Design review of a minibinder against a YCII-related domain-containing protein

The target was a YCII-related domain-containing protein from Bacteroidota.

Target sequence: MKEQYLLIARDGKDAGAEERRLNVRPRHLDKIRELKRSGEFLFGGAILDESGIMRGSMILYEVSDRARLDEILKDEPYISGGVWKDIEIVPFRLAKTDF

Starting binder: SEEEEFERIAKLLLEQYKKYGKFLSEELREKYKEKIEKAVEEKDLDEAMKLLQLVMRDVFESPKMKKFLEKVASKKEREEFEKDFKEVMSLFNH

Predicted complex (target, then binder):
Amino acid sequence: MKEQYLLIARDGKDAGAEERRLNVRPRHLDKIRELKRSGEFLFGGAILDESGIMRGSMILYEVSDRARLDEILKDEPYISGGVWKDIEIVPFRLAKTDF
Amino acid sequence: SEEEEFERIAKLLLEQYKKYGKFLSEELREKYKEKIEKAVEEKDLDEAMKLLQLVMRDVFESPKMKKFLEKVASKKEREEFEKDFKEVMSLFNH
């Protein structure tokens, strides 16, 4: 049985936050590519401010259990690099659409 | 390919810097000039992407651009900057 978790993360509000995200971003993208190959990343994107600048992230993970998500997050460059300062994780069920 | 993407991003970066760099402080303009030249010489896609966002963000927030948009710019010039700014920011989704 696979479990879905929605991560909503907010970057820091300090003056260096935007550049910090941009510096770490290549390593984050590498991790996302890895998780896409393993089927553990379903989709995600940037949370934007009103000007369209990235200020956070939303990611839907699909994993075997919460322990696997915790392992993934230990290796998350936006966490280890101090990009995400506020993280919320909730169990999730992606809606199905029959079109 | 990655090389084709670099050429597209580098072209856009150079165009935006040429077009809007005058709204940056002299210090920032020189800093970005040096970083852009290095990124282009090294064909560093990640750095070119980073510089593209940072240049446009710094232009958007600069006092010179704010005064220009509020007091000098025509409707067409305001719309063009808004379009260019949105185009750049739409490249960033992670």

All structures and binding outcomes here came from computed predictions, and none was measured.

The first variant changed binder Asp46 to Tyr and Arg57 to Gln, both in helix 3. Asp46 had rested against target Pro26, while Arg57 had touched target Ile53 and formed a salt bridge with Glu18. Predicted affinity fell far below that of the starting design, which remained the reference. The binder could not be placed reliably on the target. Losing the salt bridge may have contributed, but the two mutations could not be separated.

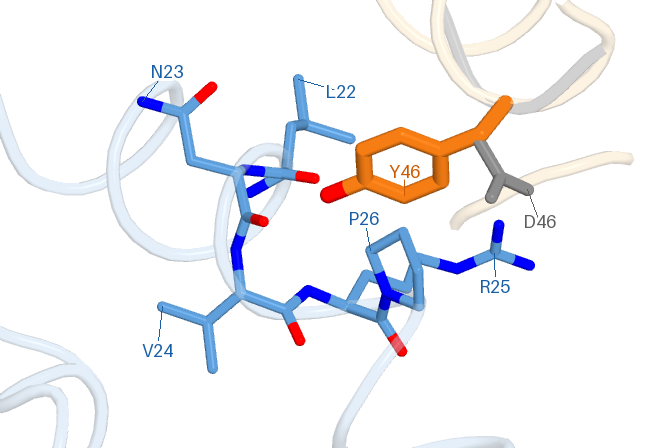
Binder Asp46 to Tyr, overlaid on the reference pose near target Pro26, with the old side chain gray, the new one orange and target residues blue. In every panel, a dashed line is a polar contact in that particular model; a bond that most other predictions lack is treated as absent in the text.

In helix 5, binder Met89, which lay against target Gly52 and Ile53, was changed to Tyr. The modelled interaction got weaker, and the binding geometry became uncertain. A flexible methionine may have fitted this target loop better than a rigid ring.

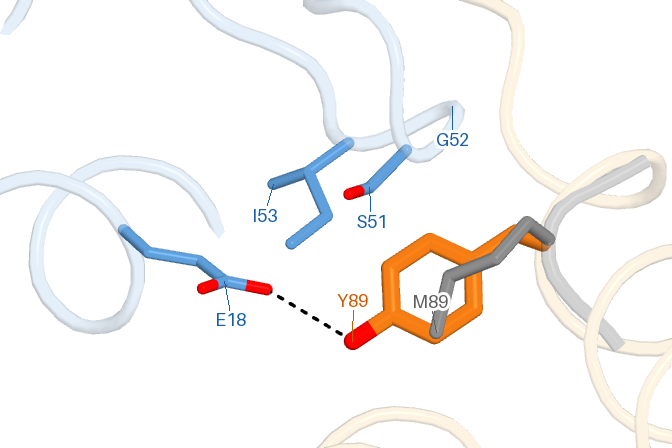
Binder Met89 to Tyr beside target Ser51, Gly52 and Ile53.

The next variant paired binder Lys50 to Leu with Phe92 to Glu. From helix 3, Lys50 had made a salt bridge with target Glu19, a hydrogen bond to Asn23 and a contact with Leu22. Phe92, in the binder's terminal loop, had touched target Leu22 and Met54. Predicted binding was much weaker, with no dependable arrangement of the complex. Either removing the lysine's polar contacts or putting a charge against hydrophobic side chains could have been responsible.

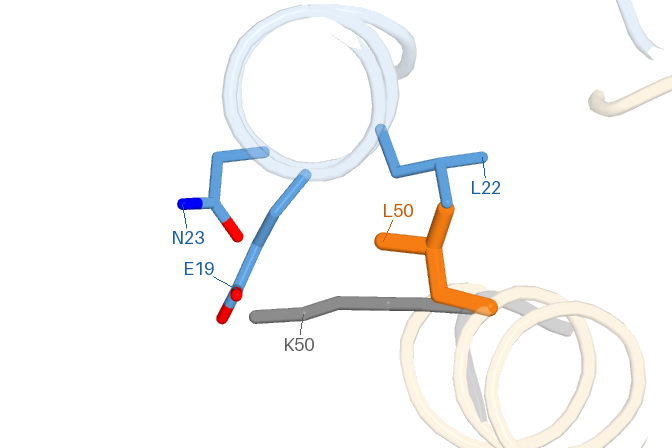
Binder Lys50 to Leu, overlaid on the reference pose near target Glu19, Leu22 and Asn23.

Binder Leu54 to Lys replaced a helix 3 residue that sat against target Glu19 and Leu22. This variant was predicted to bind far more weakly, and its contacts could not be assigned. Although lysine might have paired with a nearby glutamate, leucine's nonpolar packing apparently mattered more.

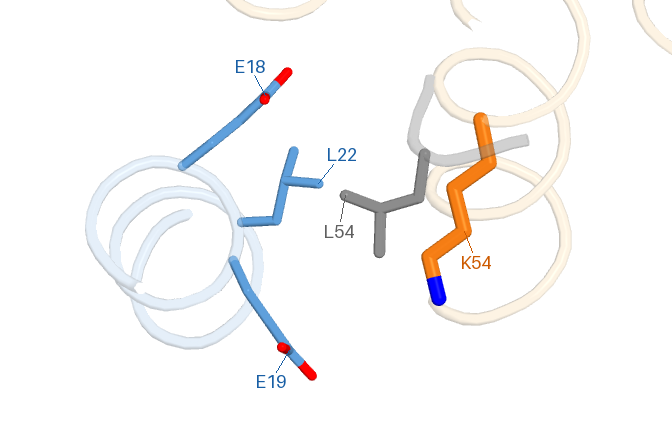
Binder Leu54 to Lys with target Glu18, Glu19 and Leu22.

Binder Arg57, the partner of target Glu18 and Ile53, was then changed to Trp. Predicted affinity fell sharply. No trustworthy placement emerged, but tryptophan cannot form a salt bridge, so the lost charge or the bulky ring was a plausible cause.

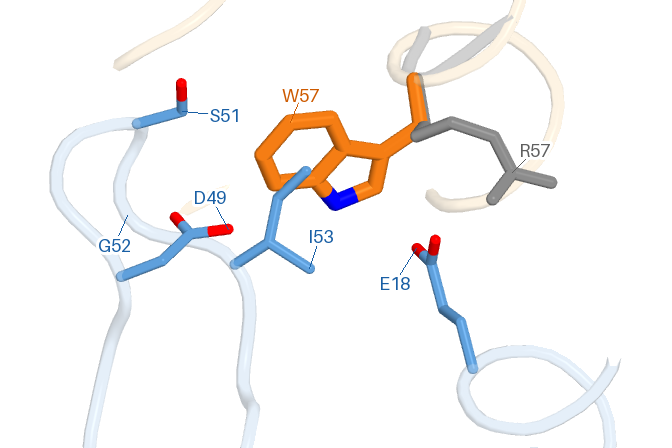
Binder Arg57 to Trp, superimposed on the reference pose near target Glu18 and Ile53.

Binder Leu91 to Phe and Phe92 to Ile came together. Leu91, in helix 5, had only grazed target Arg25, whereas Phe92 had leaned on Leu22 and Met54. The modelled interaction became much weaker and the docking uncertain. The shorter, branched isoleucine may have covered the hydrophobic patch poorly, though this pair alone could not assign blame.

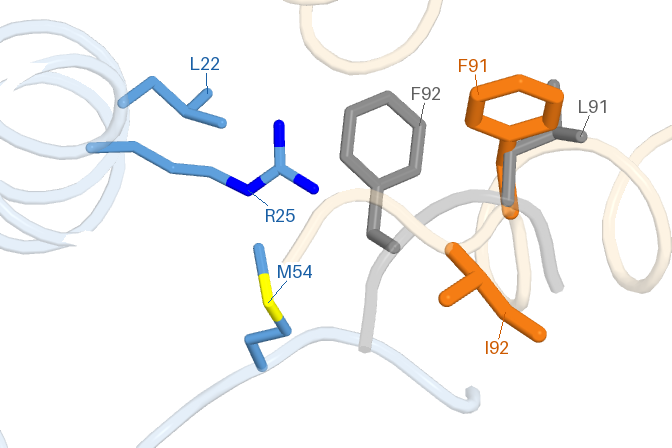
Binder Leu91 to Phe and Phe92 to Ile, overlaid on the reference pose near target Leu22, Arg25 and Met54.

Binder Phe92 to His altered only the ring facing target Leu22 and Met54. Predicted binding was far weaker, and the binder's position was unresolved. A smaller, more polar ring seemed a poor substitute against these nonpolar side chains.

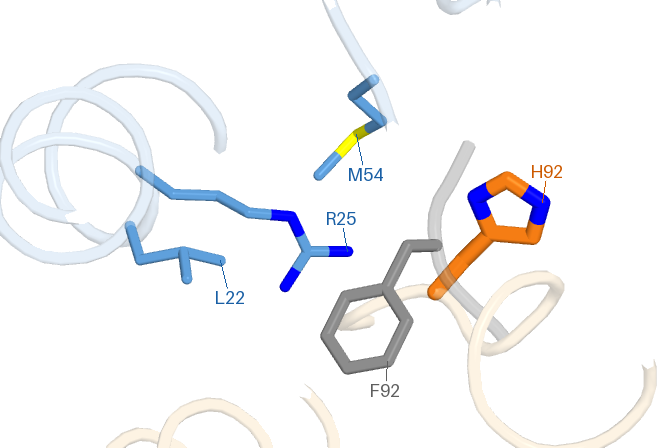
Binder Phe92 to His, superimposed on the reference pose beside target Leu22, Arg25 and Met54.

Another variant combined binder Leu54 to Ala with Met89 to Lys. The leucine had contacted target Glu19 and Leu22, and the methionine Gly52 and Ile53. Predicted affinity dropped steeply, leaving no reliable structure to inspect. Both mutations reduced hydrophobicity at the interface, and either might have caused the loss.

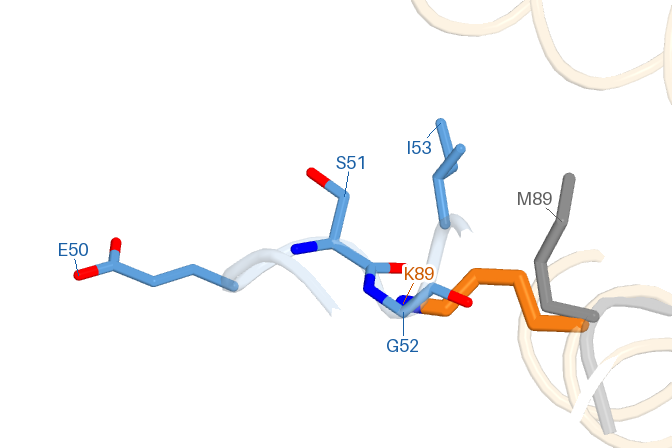
Binder Met89 to Lys, overlaid on the reference pose beside target Glu50 through Ile53.

Binder Lys50 to Tyr exchanged the residue that met target Glu19, Leu22 and Asn23. The variant was predicted to bind much more weakly. Its orientation was uncertain, but an uncharged ring presumably could not replace the pairing with Glu19.

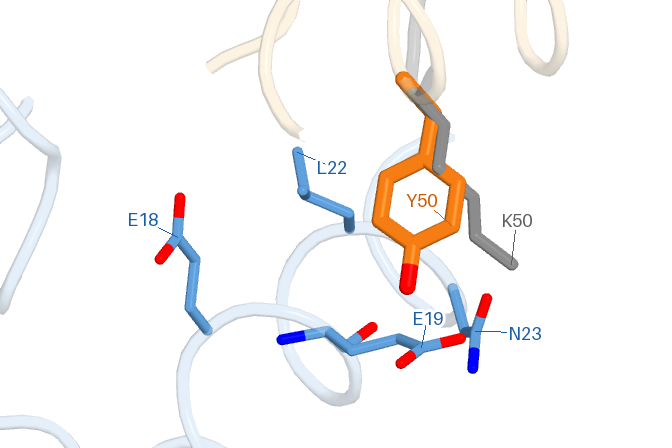
Binder Lys50 to Tyr, superimposed on the reference pose near target Glu19, Leu22 and Asn23.

In the terminal loop, binder Asn93 was changed to Thr. Its backbone had formed a hydrogen bond with the backbone of Ala46, in a target strand. Predicted affinity rose, and this variant became the reference. The hydrogen bond persisted, while binder Phe85 lost contact with target Ile53. These contacts did not explain the gain; threonine's preference for an extended backbone may have helped.

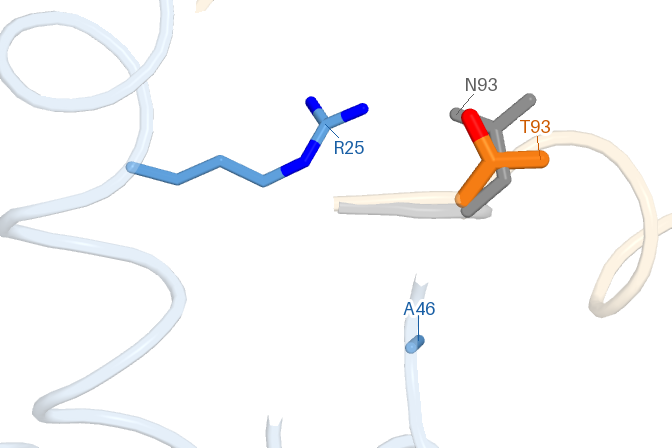
Binder Asn93 to Thr with target Arg25 and Ala46.

With Thr93 carried forward, binder Met49 to Asp changed a helix 3 residue that only brushed target Arg25. The modelled interaction got far weaker. Asp49 remained at the fringe of Arg25, but binder Lys50 lost its packing and salt bridge with target Glu19, and binder Phe92 separated from target Leu22. Methionine may have supported the binder's own packing, holding those residues in place.

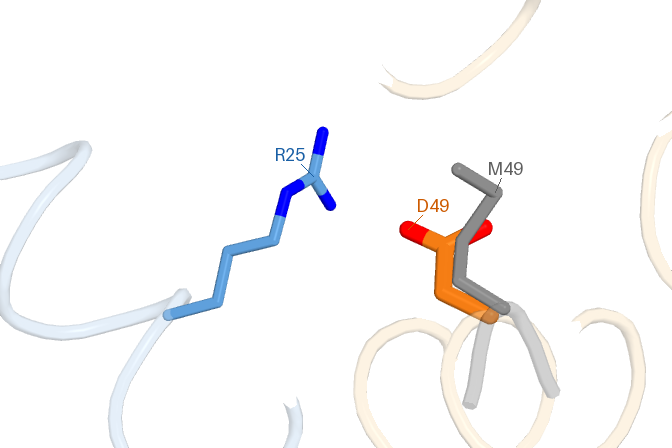
Binder Met49 to Asp near target Arg25.

Binder Phe92 to Ile was next made alone, at the contact with target Leu22 and Met54. Predicted binding was much weaker, and no convincing complex formed in the model. Isoleucine was thus damaging even without the change at binder Leu91, suggesting that this patch needed phenylalanine's size and shape as well as its hydrophobicity.

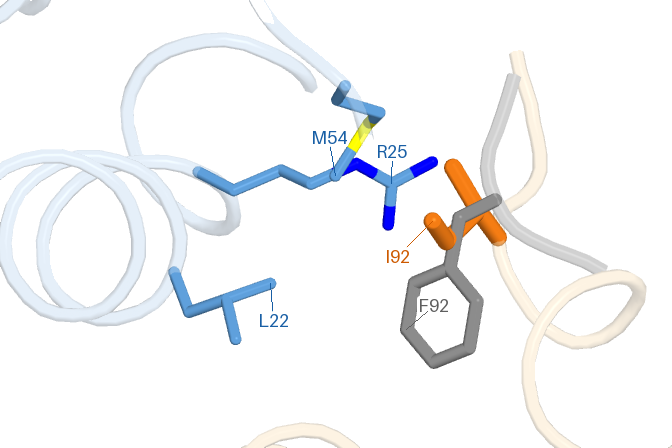
Binder Phe92 to Ile beside target Leu22, Arg25 and Met54.

Binder Gln53 to Tyr replaced a helix 3 residue that hydrogen-bonded to target Glu18 and touched Leu22. The variant was predicted to bind more tightly and became the reference. Tyr53 gave up the bond to Glu18, kept Leu22, and reached target Met54, both packing against it and hydrogen-bonding to its backbone. Binder His94 lost a backbone hydrogen bond to target Tyr78. A less polar side chain may have suited the surface formed by Leu22 and Met54.

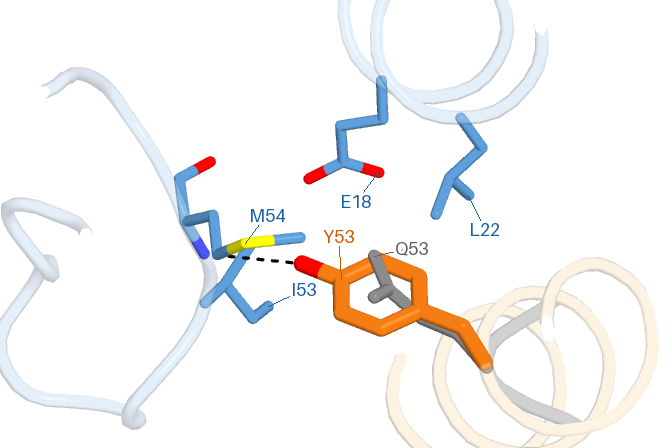
Binder Gln53 to Tyr among target Glu18, Leu22, Ile53 and Met54.

On the binder carrying Thr93 and Tyr53, Glu61 to Arg was combined with His94 to Leu. Glu61, in helix 3, had made no lasting target contact. The terminal His94 had touched target Leu29 and Phe41, with a backbone hydrogen bond to Arg25. The modelled interaction got stronger, and both mutations passed into the reference. Arg61 formed a salt bridge with target Glu18, though it also approached the like charge of target Arg55. Leu94 nestled against target Leu29, Ile32 and Gly44, with backbone hydrogen bonds to Arg25 and Tyr78, and binder Tyr53 gained contact with target Ile53. Charge pairing, better hydrophobic packing or both could have produced the improvement.

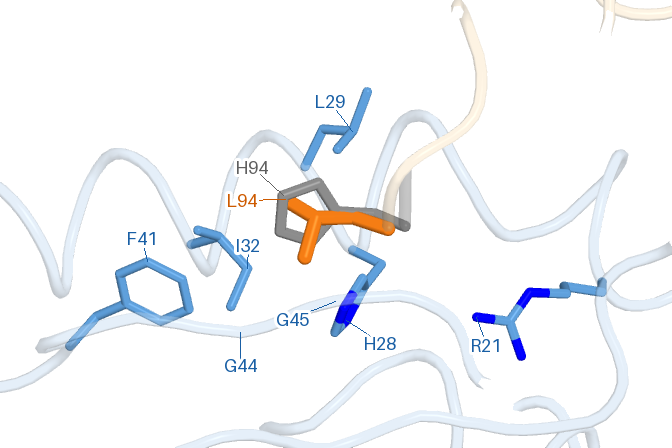
Binder His94 to Leu among target Leu29, Ile32, Phe41 and Gly44.

Binder Lys50 to Asn and Arg57 to Trp then replaced the residues salt-bridged to target Glu19 and Glu18, respectively. Predicted affinity fell a long way. Asn50 touched target Leu22 and hydrogen-bonded to its backbone, and Trp57 lay against target Ile53, but neither paired with a glutamate. Binder Arg61 also lost its bridge to Glu18 and its proximity to target Arg55, and binder Leu94 left target Gly44. Lost charge complementarity was the likeliest reason, consistent with the earlier mutations at both positions.

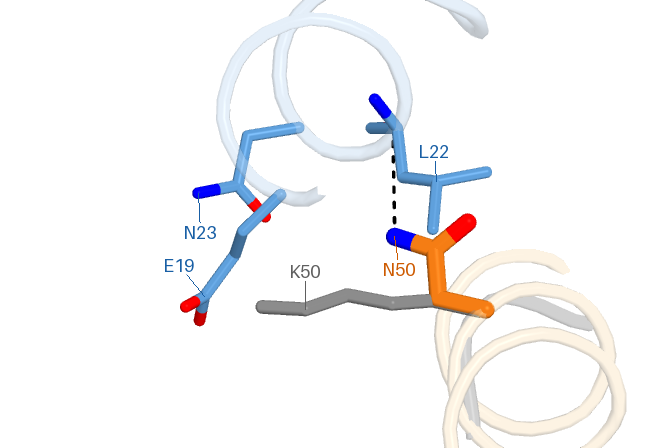
Binder Lys50 to Asn with target Glu19, Leu22 and Asn23.

Binder Tyr53 to Ala removed the side chain that touched target Leu22, Ile53 and Met54 and hydrogen-bonded to the Met54 backbone. Predicted binding was essentially unchanged, and the reference kept tyrosine. Ala53 contacted only Leu22. Binder Phe85 regained target Ile53 as binder Met89 lost it, and binder Leu94 parted from target Ile32 and Gly44. The tyrosine's contacts therefore seemed dispensable in this background, and its earlier benefit may have come partly from removing glutamine.

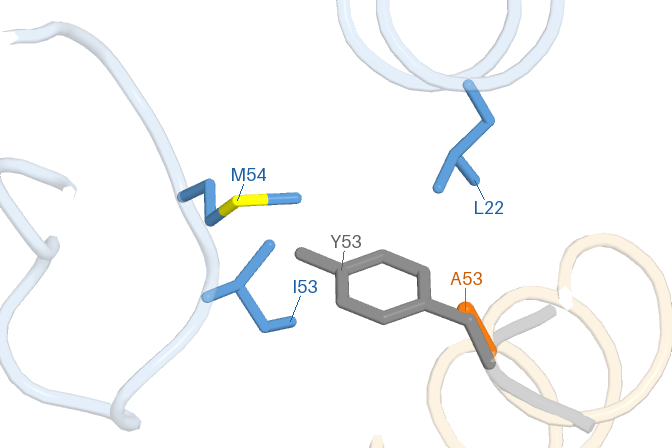
Binder Tyr53 to Ala beside target Leu22, Ile53 and Met54.

The best design carried Gln53 to Tyr, Glu61 to Arg, Asn93 to Thr and His94 to Leu. It had a confidently modelled interface and was predicted to bind far more tightly than the starting binder.

Final binder: SEEEEFERIAKLLLEQYKKYGKFLSEELREKYKEKIEKAVEEKDLDEAMKLLYLVMRDVFRSPKMKKFLEKVASKKEREEFEKDFKEVMSLFTL

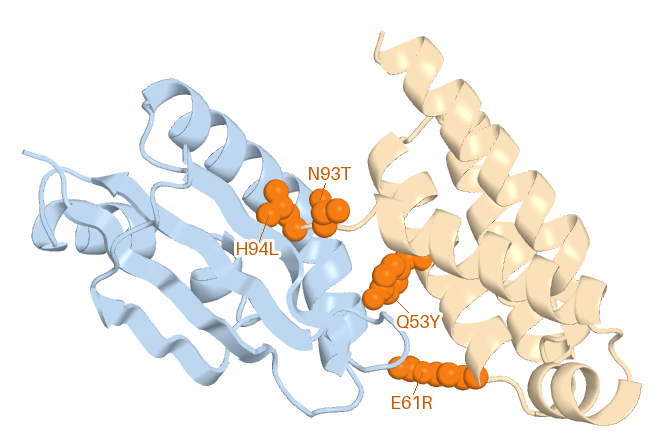
The final complex, with the target pale blue, the binder pale orange and side chains that differ from the start as orange spheres.

Overall, the predictions favored a binder that offered positive charge to target Glu18 and Glu19 and hydrophobic side chains to target Leu22, Ile53 and Met54. Binder Lys50 and Arg57 supplied the charge, while Leu54, a flexible Met89 and especially the ring of Phe92 supplied the packing. Threonine was preferred to asparagine at binder position 93, whose backbone paired with target Ala46. Binder Arg61 and Leu94 were favored as a pair, and position 53 accepted either tyrosine or alanine. The predictions argued against neutral replacements at binder positions 50 and 57, lysine at 54, aspartate at 49, tyrosine at 89, and smaller or more polar side chains at 92.